Fitting a nanobody to the strands of an HPF/RaiA protein

A surface built from beta strands gives a binder few deep pockets to fill. At this site on an HPF/RaiA family ribosome-associated protein from Gammaproteobacteria, greasy isoleucines lay among serines, glutamines and acidic residues. A nanobody had to cover the hydrophobic side chains without stranding the polar ones, which give up water when buried and need other partners.

Target sequence: MMKIDIQYSIGGLGHTSEADIERRLILALSKVEPHISSIIFIISQIEKNDGHLYQHCSLTISLNRIPDILIEETQKGLNSAINRVIQKATRIISRKILLGKGEGL

Starting nanobody: QVQLVESGGGLVQPGGSLRLSCAASGSISSFHLVGWYRQAPGEQRESVASMFSTGLTGYADSVKGRFTISRDNAKNTVALQMNSLKPEDTAVYYCHALAIRSGRADRYWGQGTQVTVSS

Predicted structure:
């Protein structure tokens, strides 16, 4: 079972709960779960040079016998940032597991 | 084993400025997130400013436009420039860093520095 650590720095989660984020991560990554040892998810409001506020998600995934993966997304909405960072994670992990098996001679 | 040491706190009049500095025993570029928290008496500790290793920064609404977080790689420090200080900014300010190592999030805190804004 993968360990999930959710952190937030600037701003809150609004209507989104840690339990909801954890559930979405578990569901999205269920097919590759045996390869994952831990997930660290950091959420913070940031300000870009345009003076507007954005939600930033940083997702670090520790894989068994494969280097850690860092995925980041910045969107105006928190839900959009979470969705996009999860989408990137599923693509990258699937590709990296395949490459890791080929490189693990 | 990482140590964070704050400096620059003190007593200042409303409208004044202070610059907090946080010296790290490890390279600040190795931290995923660095930042400043504050805690006033009877209140919960709150995040004031943060900076990701990528340079992305965020500020609490109460300090936005008045406080600036910065990083000095040559001095291995993180700073908080606090301008237009108000009595409600009175708190103990803590340097914070988050490092991700071997699948773990390790958090480090300084001992805190007092900022008092009073006429």
């Amino acid at each position: 079972m993968m360990k999930i650590d959710i952190q937030y720095s600037i701003g809150g989660l609004g209507h989104t709960s840690e339990a909801d984020i954890e559930r979405r991560l578990i569901l999205a990554l269920s097919k590759v779960e045996p390869h994952i040892s831990s997930i660290i998810f950091i959420i913070s409001q940031i300000e870009k040079n345009d003076g507007h506020l954005y939600q930033h998600c940083s997702l670090t995934i520790s894989l068994n016998r494969i280097p850690d993966i860092l995925i980041e997304e910045t969107q105006k909405g928190l839900n959009s940032a979470i969705n996009r960072v999860i989408q990137k994670a599923t693509r990258i992990i699937s590709r990296k597991i395949l490459l890791g098996k080929g490189e693990g001679l | 084993q990482v140590q964070l040491v704050e400096s620059g706190g003190g007593l200042v009049q409303p409208g004044g400025s202070l610059r907090l500095s946080c010296a790290a025993s490890g390279s600040i570029s190795s931290f995923h997130l660095v930042g400043w928290y504050r805690q006033a008496p009877g209140e919960q500790r709150e995040s004031v400013a943060s900076m990701f290793s990528t340079g992305l920064t965020g500020y609490a609404d109460s300090v936005k436009g008045r406080f600036t977080i910065s990083r000095d790689n040559a001095k291995n420090t993180v700073a908080l420039q606090m301008n237009s200080l108000k009595p409600e900014d009175t708190a103990v300010y803590y340097c914070h860093a988050l490092a991700i190592r071997s699948g773990r999030a390790d958090r480090y805190w300084g001992q805190g520095t007092q900022v008092t804004v009073s006429s």

All structures and outcomes here were computed, and none comes from a binding experiment. Residues are numbered sequentially along each chain, not by an antibody scheme. A script chose the mutations, always in the nanobody, and each candidate was built from and compared with the running best.

The first candidate combined G58R in CDR2 with G103L in CDR3. Gly58 had grazed the target's Ile10, Gln45 and Ile46, while the backbone of Gly103 hydrogen-bonded to target Ser38 and Ser62. Computed binding went down sharply, and no reliable pose emerged. Glycine allows close approach and unusual backbone angles, and large side chains may have denied both.

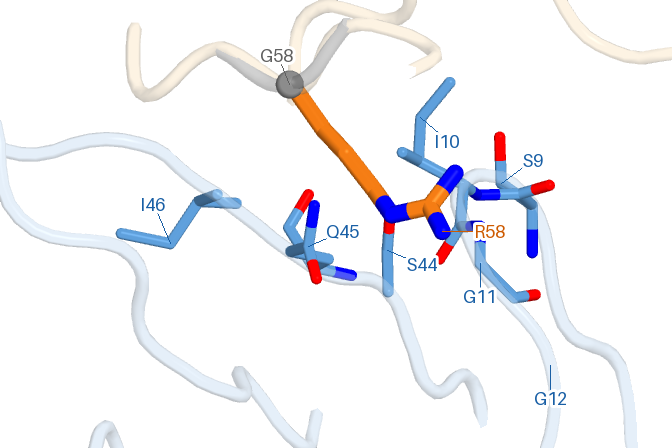
G58R laid onto the earlier pose near target Ile10, Gln45 and Ile46, with the old side chain gray, the new one orange and target residues blue. Only one of the repeated predictions is pictured each time, with dashes for its possible hydrogen bonds; some don't hold up in repeat predictions, and the text doesn't count them.

The next candidate put small side chains on the same two glycines, with G58A and G103S. It was much less likely to bind, by the model, and also lacked a dependable pose. At least one of these positions seemed to need glycine itself, though the paired changes could not show which.

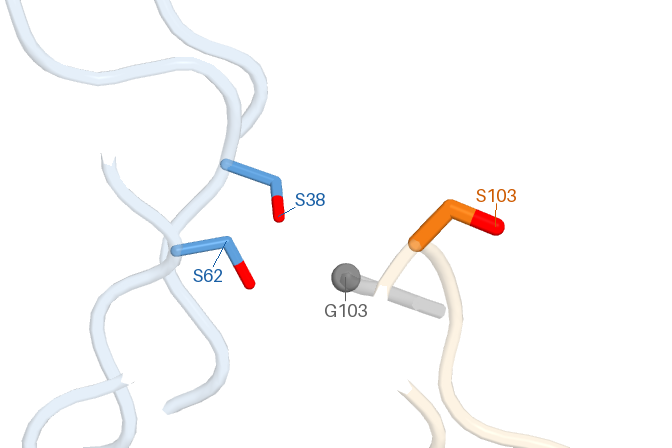
G103S laid onto the earlier pose beside target Ser38 and Ser62.

Then came T54S in CDR2 and A99I in CDR3. Thr54 had only brushed target Glu72, and Ala99 had no consistent partner on the target. This candidate outperformed the start in silico and became the running best. Neither new residue held a steady target contact, and framework Ser47 lost its hold on target Ser9, so the contacts did not explain the gain.

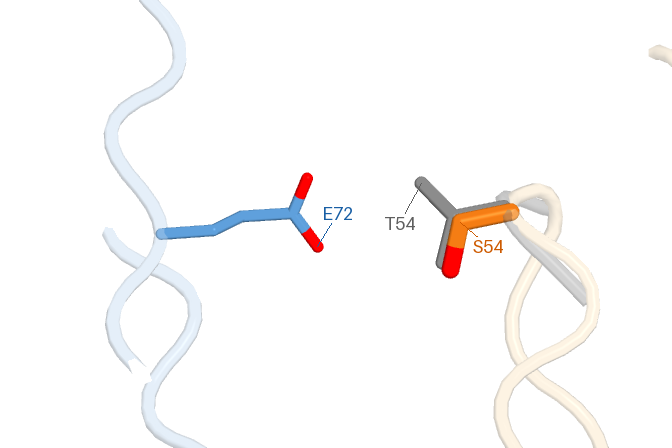
T54S near target Glu72.

L56I and Y59R both changed CDR2, where Leu56 lay against target Ile46 and His56, and Tyr59 skimmed target Ile10, Gln45 and Glu47. Computed binding stayed about level, and neither mutation was kept. Arg59 formed a salt bridge with target Glu47, and binder Asp61 gained a hydrogen bond to target Gln45. However, Ile56 touched only target Ile46, which binder Phe52 no longer reached. Gains and losses may have cancelled.

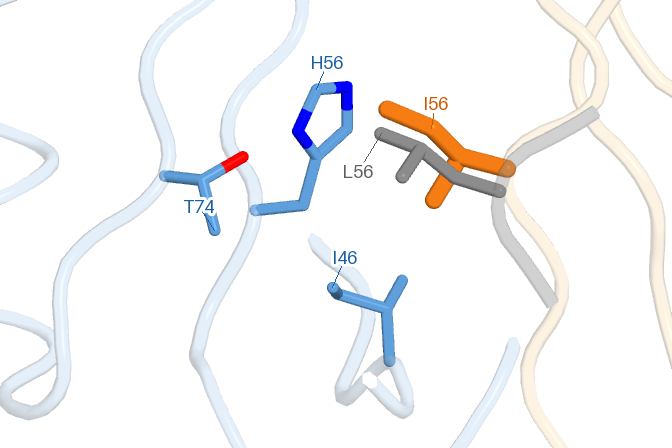
L56I beside target Ile46, His56 and Thr74.

L56M, tried alone, replaced the leucine resting on target Ile46 and His56 with a flexible, unbranched chain. It underperformed badly in silico. Methionine still touched both residues, so the contacts offered no explanation, although ordering a floppier side chain may have carried a cost.

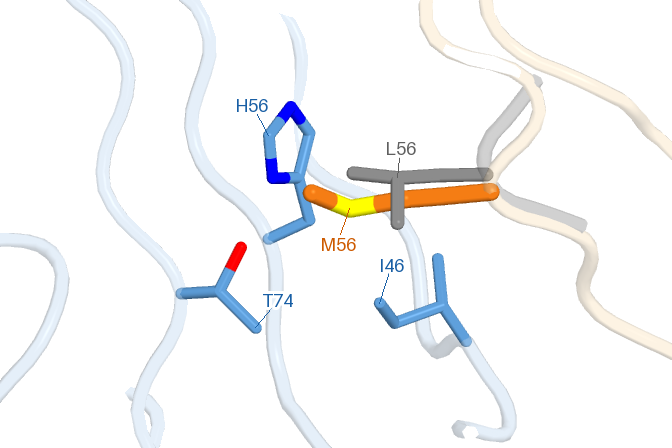
L56M beside target Ile46, His56 and Thr74.

Another CDR2 candidate paired F52P with L56T. Phe52 spread across target Ile42, Ser44, Ile46 and His56, sharing the last two with Leu56. The model rated it far less likely to bind and could not place it with confidence. Both changes shrank the hydrophobic cover over this patch, and proline may also have distorted the loop.

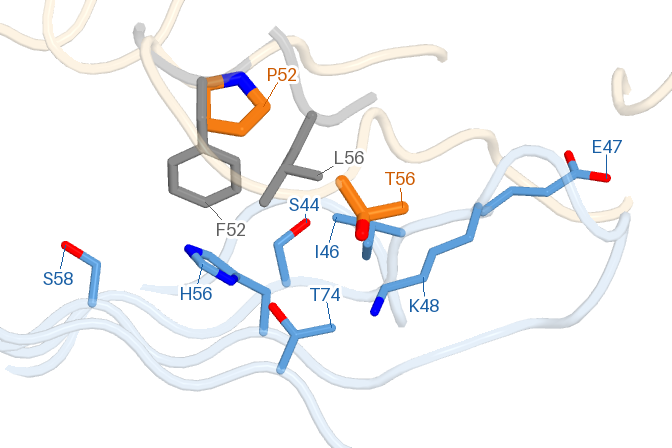
F52P and L56T laid onto the earlier pose near target Ser44, Ile46 and His56.

Y59R returned alongside L33M in CDR1. Leu33 had been just within reach of target Ser9, and Tyr59 of target Ile10, Gln45 and Glu47. The candidate performed much like the running best in silico and was set aside. Met33 settled against target Ser9, and Arg59 again paired with target Glu47. That salt bridge had now appeared twice without a net gain, perhaps because water competes well for exposed charges.

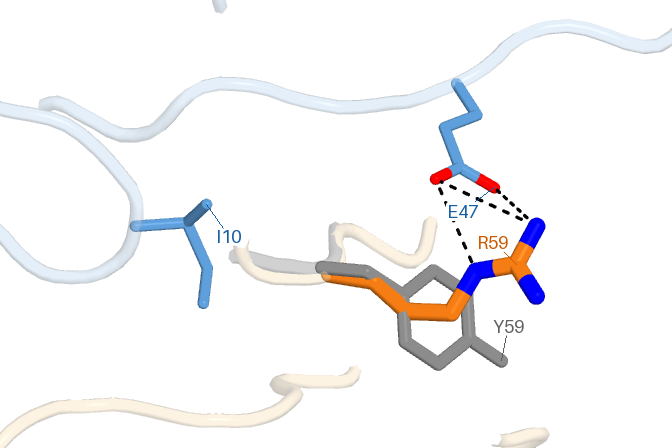
Y59R near target Ile10 and Glu47.

F52A, on its own, removed the binder's ring from target Ile42, Ser44, Ile46 and His56. Computed binding fell steeply, leaving no trustworthy pose. Here the loss belonged to a single side chain, suggesting that the broad, flat phenylalanine anchored the nanobody in a way a methyl group could not.

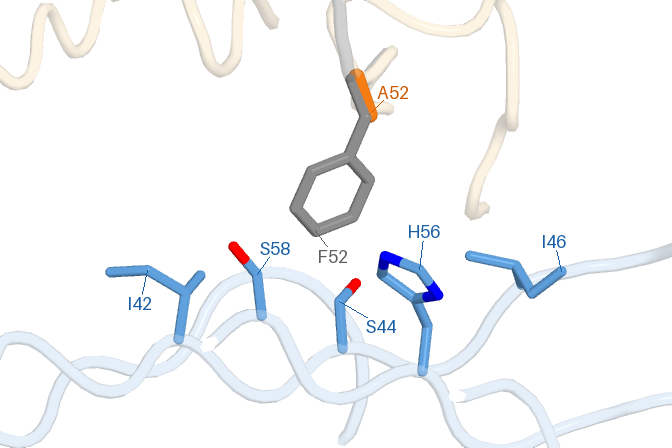
F52A laid onto the earlier pose near target Ile42, Ser44, Ile46 and His56.

L56V shortened the side chain that met target Ile46 and His56. By the model, binding became much less likely. Valine kept both neighbors, but the interface shifted around it. Binder Phe52 traded target Ile46 for Ser58, while binder Ser54 and Lys64 found target Glu72 and Glu47, respectively. Hydrogen bonds were lost between binder His32 and target Ser58, and between the backbones of binder Thr57 and target Glu47. The new contacts apparently could not replace these.

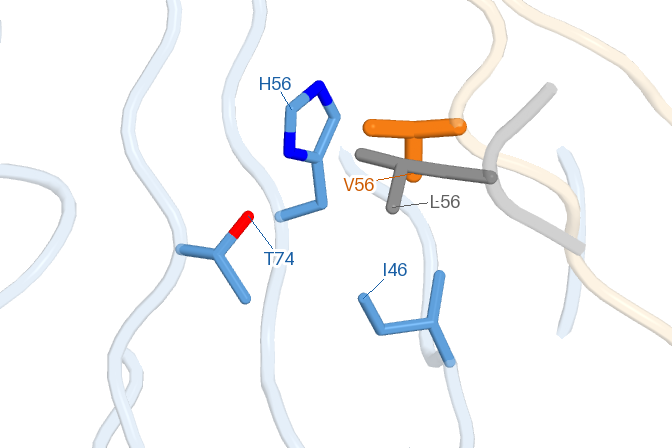
L56V beside target Ile46, His56 and Thr74.

L56W and T57W placed tryptophans side by side, where Leu56 had covered target Ile46 and His56 and Thr57 had bonded backbone to backbone with target Glu47. The pair heavily underperformed in silico, with no convincing pose. Their bulk may have kept the two backbones apart.

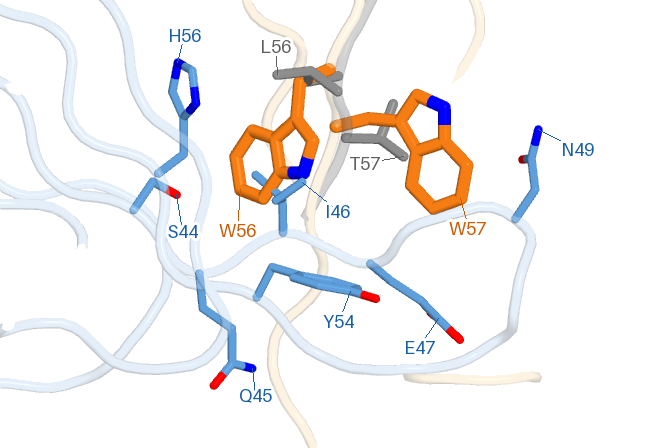
L56W and T57W laid onto the earlier pose near target Ile46, Glu47 and His56.

L33I and Y59D altered light contacts, Leu33 with target Ser9 and Tyr59 with target Ile10, Gln45 and Glu47. Computed binding dropped a long way, and the pose became uncertain. Aspartate may have repelled target Glu47, which would fit the tolerance for arginine here, but the branching of Ile33 could also have been responsible.

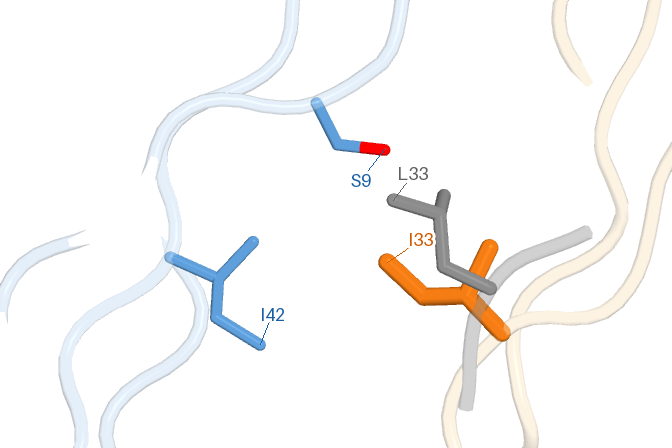
L33I near target Ser9 and Ile42.

H32Q in CDR1 came with L56W. His32 had hydrogen-bonded to target Ser58, and Leu56 sat on target Ile46 and His56. This candidate was far less likely to bind, by the model, which found no secure placement. Glutamine can form hydrogen bonds but lacks histidine's ring; still, Trp56 had featured in an earlier large drop and might have been enough by itself.

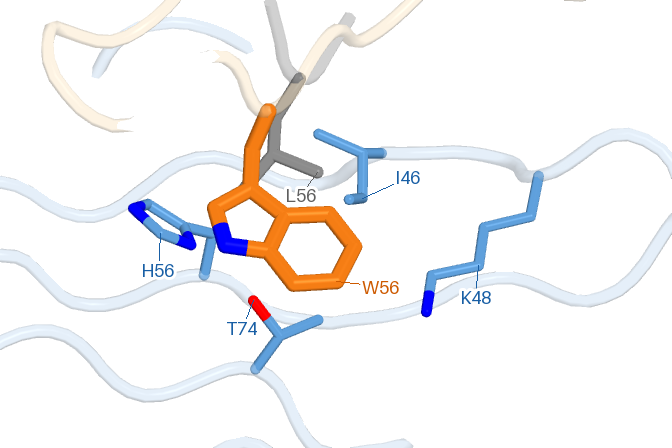
L56W near target Ile46, Lys48 and His56.

R104Q and R107G removed positive charges from CDR3. Arg104 had glanced off target Ile40, and Arg107 had hydrogen-bonded to target Gln7. Computed binding went down greatly, without a credible pose. Plausible causes included the missing bond, a looser loop and weaker attraction to target Asp5, which had formed a salt bridge with Arg107 in the starting design.

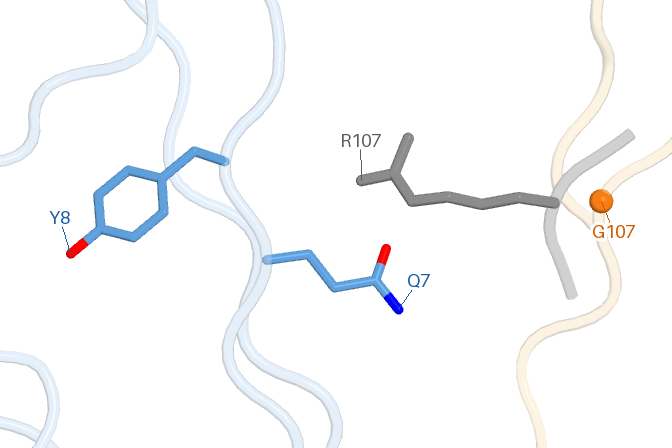
R107G near target Gln7 and Tyr8.

T57H changed only the residue whose backbone bonded to that of target Glu47. It was more likely to bind, by the model, and joined T54S and A99I in the running best. His57 preserved the backbone bond, and binder Ser47 recovered its hydrogen bond to target Ser9. With no new contact from the histidine itself, the benefit may have come from a subtle reseating of the nanobody.

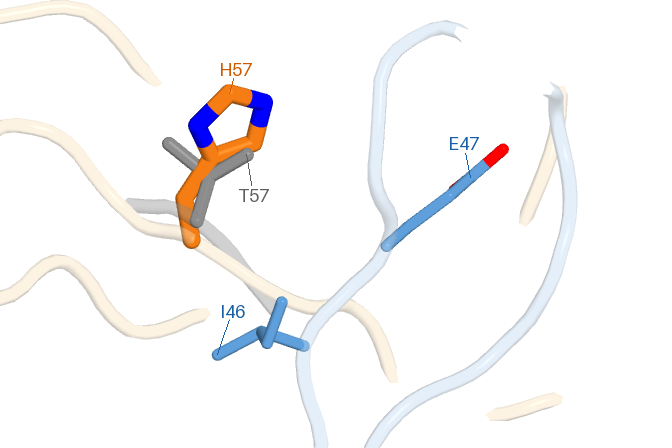
T57H beside target Ile46 and Glu47.

H32L and H57N then replaced both histidines. His32 lay on target Ile42 and bonded to target Ser58, while His57 held the backbone link to target Glu47. The candidate underperformed by a wide margin in silico. Asn57 kept that link, and Leu32 contacted target Ile42 and Leu70 but could not bond to the serine. Leaving that hydroxyl unpartnered was a likely cost, though giving up His57 may also have mattered.

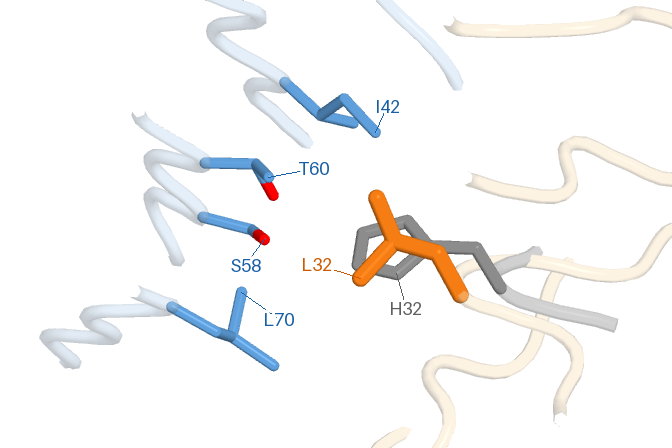
H32L among target Ile42, Ser58, Thr60 and Leu70.

S50R and A105R enlarged small residues: Ser50 in CDR2, which hydrogen-bonded to target Ser9, and Ala105 in CDR3, which rested on target Ile40. Computed binding plunged, and no pose was well supported. Either long, charged side chain could have crowded the interface, and an isoleucine offers little to a buried charge.

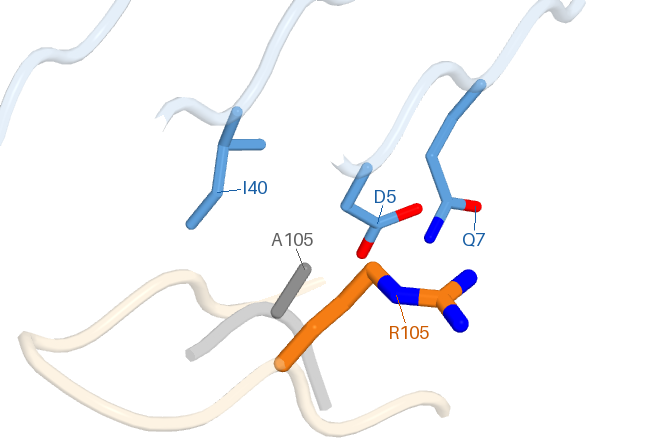
A105R laid onto the earlier pose near target Asp5, Gln7 and Ile40.

L56P and L98S replaced a leucine in CDR2 and another in CDR3. Leu56 contacted target Ile46 and His56, and Leu98 contacted target Gln7 and Ile42. The candidate outperformed the running best in silico, and both mutations were kept. Pro56 retained both neighbors, while Ser98 hydrogen-bonded to target Gln7 as binder Arg107 stopped doing so. Binder Ser50 switched its bond from target Ser9 to Ser44, binder Ser47 nestled against target Ser9, and binder Phe52 reached target Ile43. Proline may have stiffened the loop and serine may have suited the polar glutamine, but neither was tested alone.

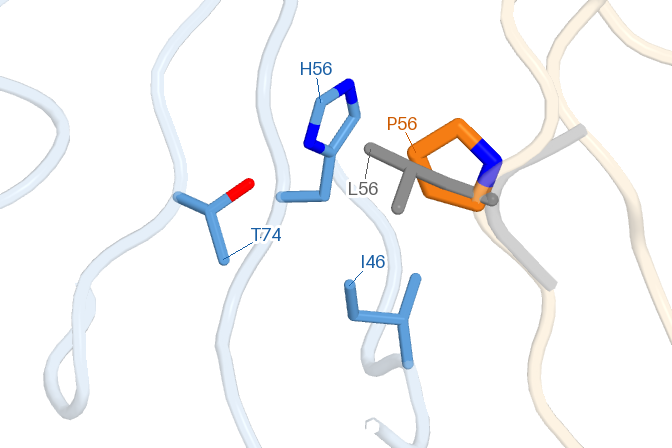
L56P beside target Ile46, His56 and Thr74.

That candidate was the overall best. It carried T54S, L56P, T57H, L98S and A99I, had a confidently modelled interface, and was far more likely to bind than the start, by the model.

Final nanobody: QVQLVESGGGLVQPGGSLRLSCAASGSISSFHLVGWYRQAPGEQRESVASMFSSGPHGYADSVKGRFTISRDNAKNTVALQMNSLKPEDTAVYYCHASIIRSGRADRYWGQGTQVTVSS

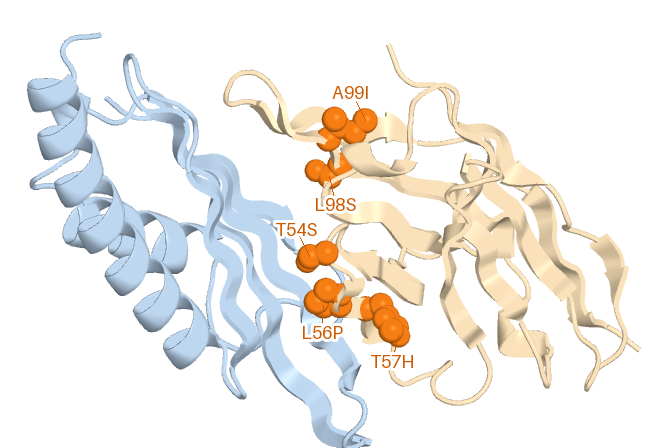
The whole final complex, with the target pale blue, the nanobody pale orange and side chains that differ from the start as orange spheres.

For this target, the predictions favored an aromatic ring at binder position 52, lying across target Ile42, Ser44, Ile46 and His56. Beside it, position 56 suited leucine or, in the company of Ser98, proline. Binder Ile100 and Ala105 supplied nonpolar cover for target Ile40, though Ile100 was never varied. The favored polar contacts were binder His32 to target Ser58, the backbone of binder His57 to target Glu47, and a hydrogen-bonding partner for target Gln7, with binder Ser47, Ser50 and Ser54 meeting target Ser9, Ser44 and Glu72.

The predictions argued against alanine at binder position 52 and methionine or valine at 56. With less certainty, because the mutations came in pairs, they also argued against replacing the binder's Gly58 and Gly103, stripping its CDR3 arginines, placing an acid near target Glu47, or putting tryptophan at 56 and arginines at 50 and 105. They favored a close fit with preserved hydrogen bonds over added bulk or an extra salt bridge.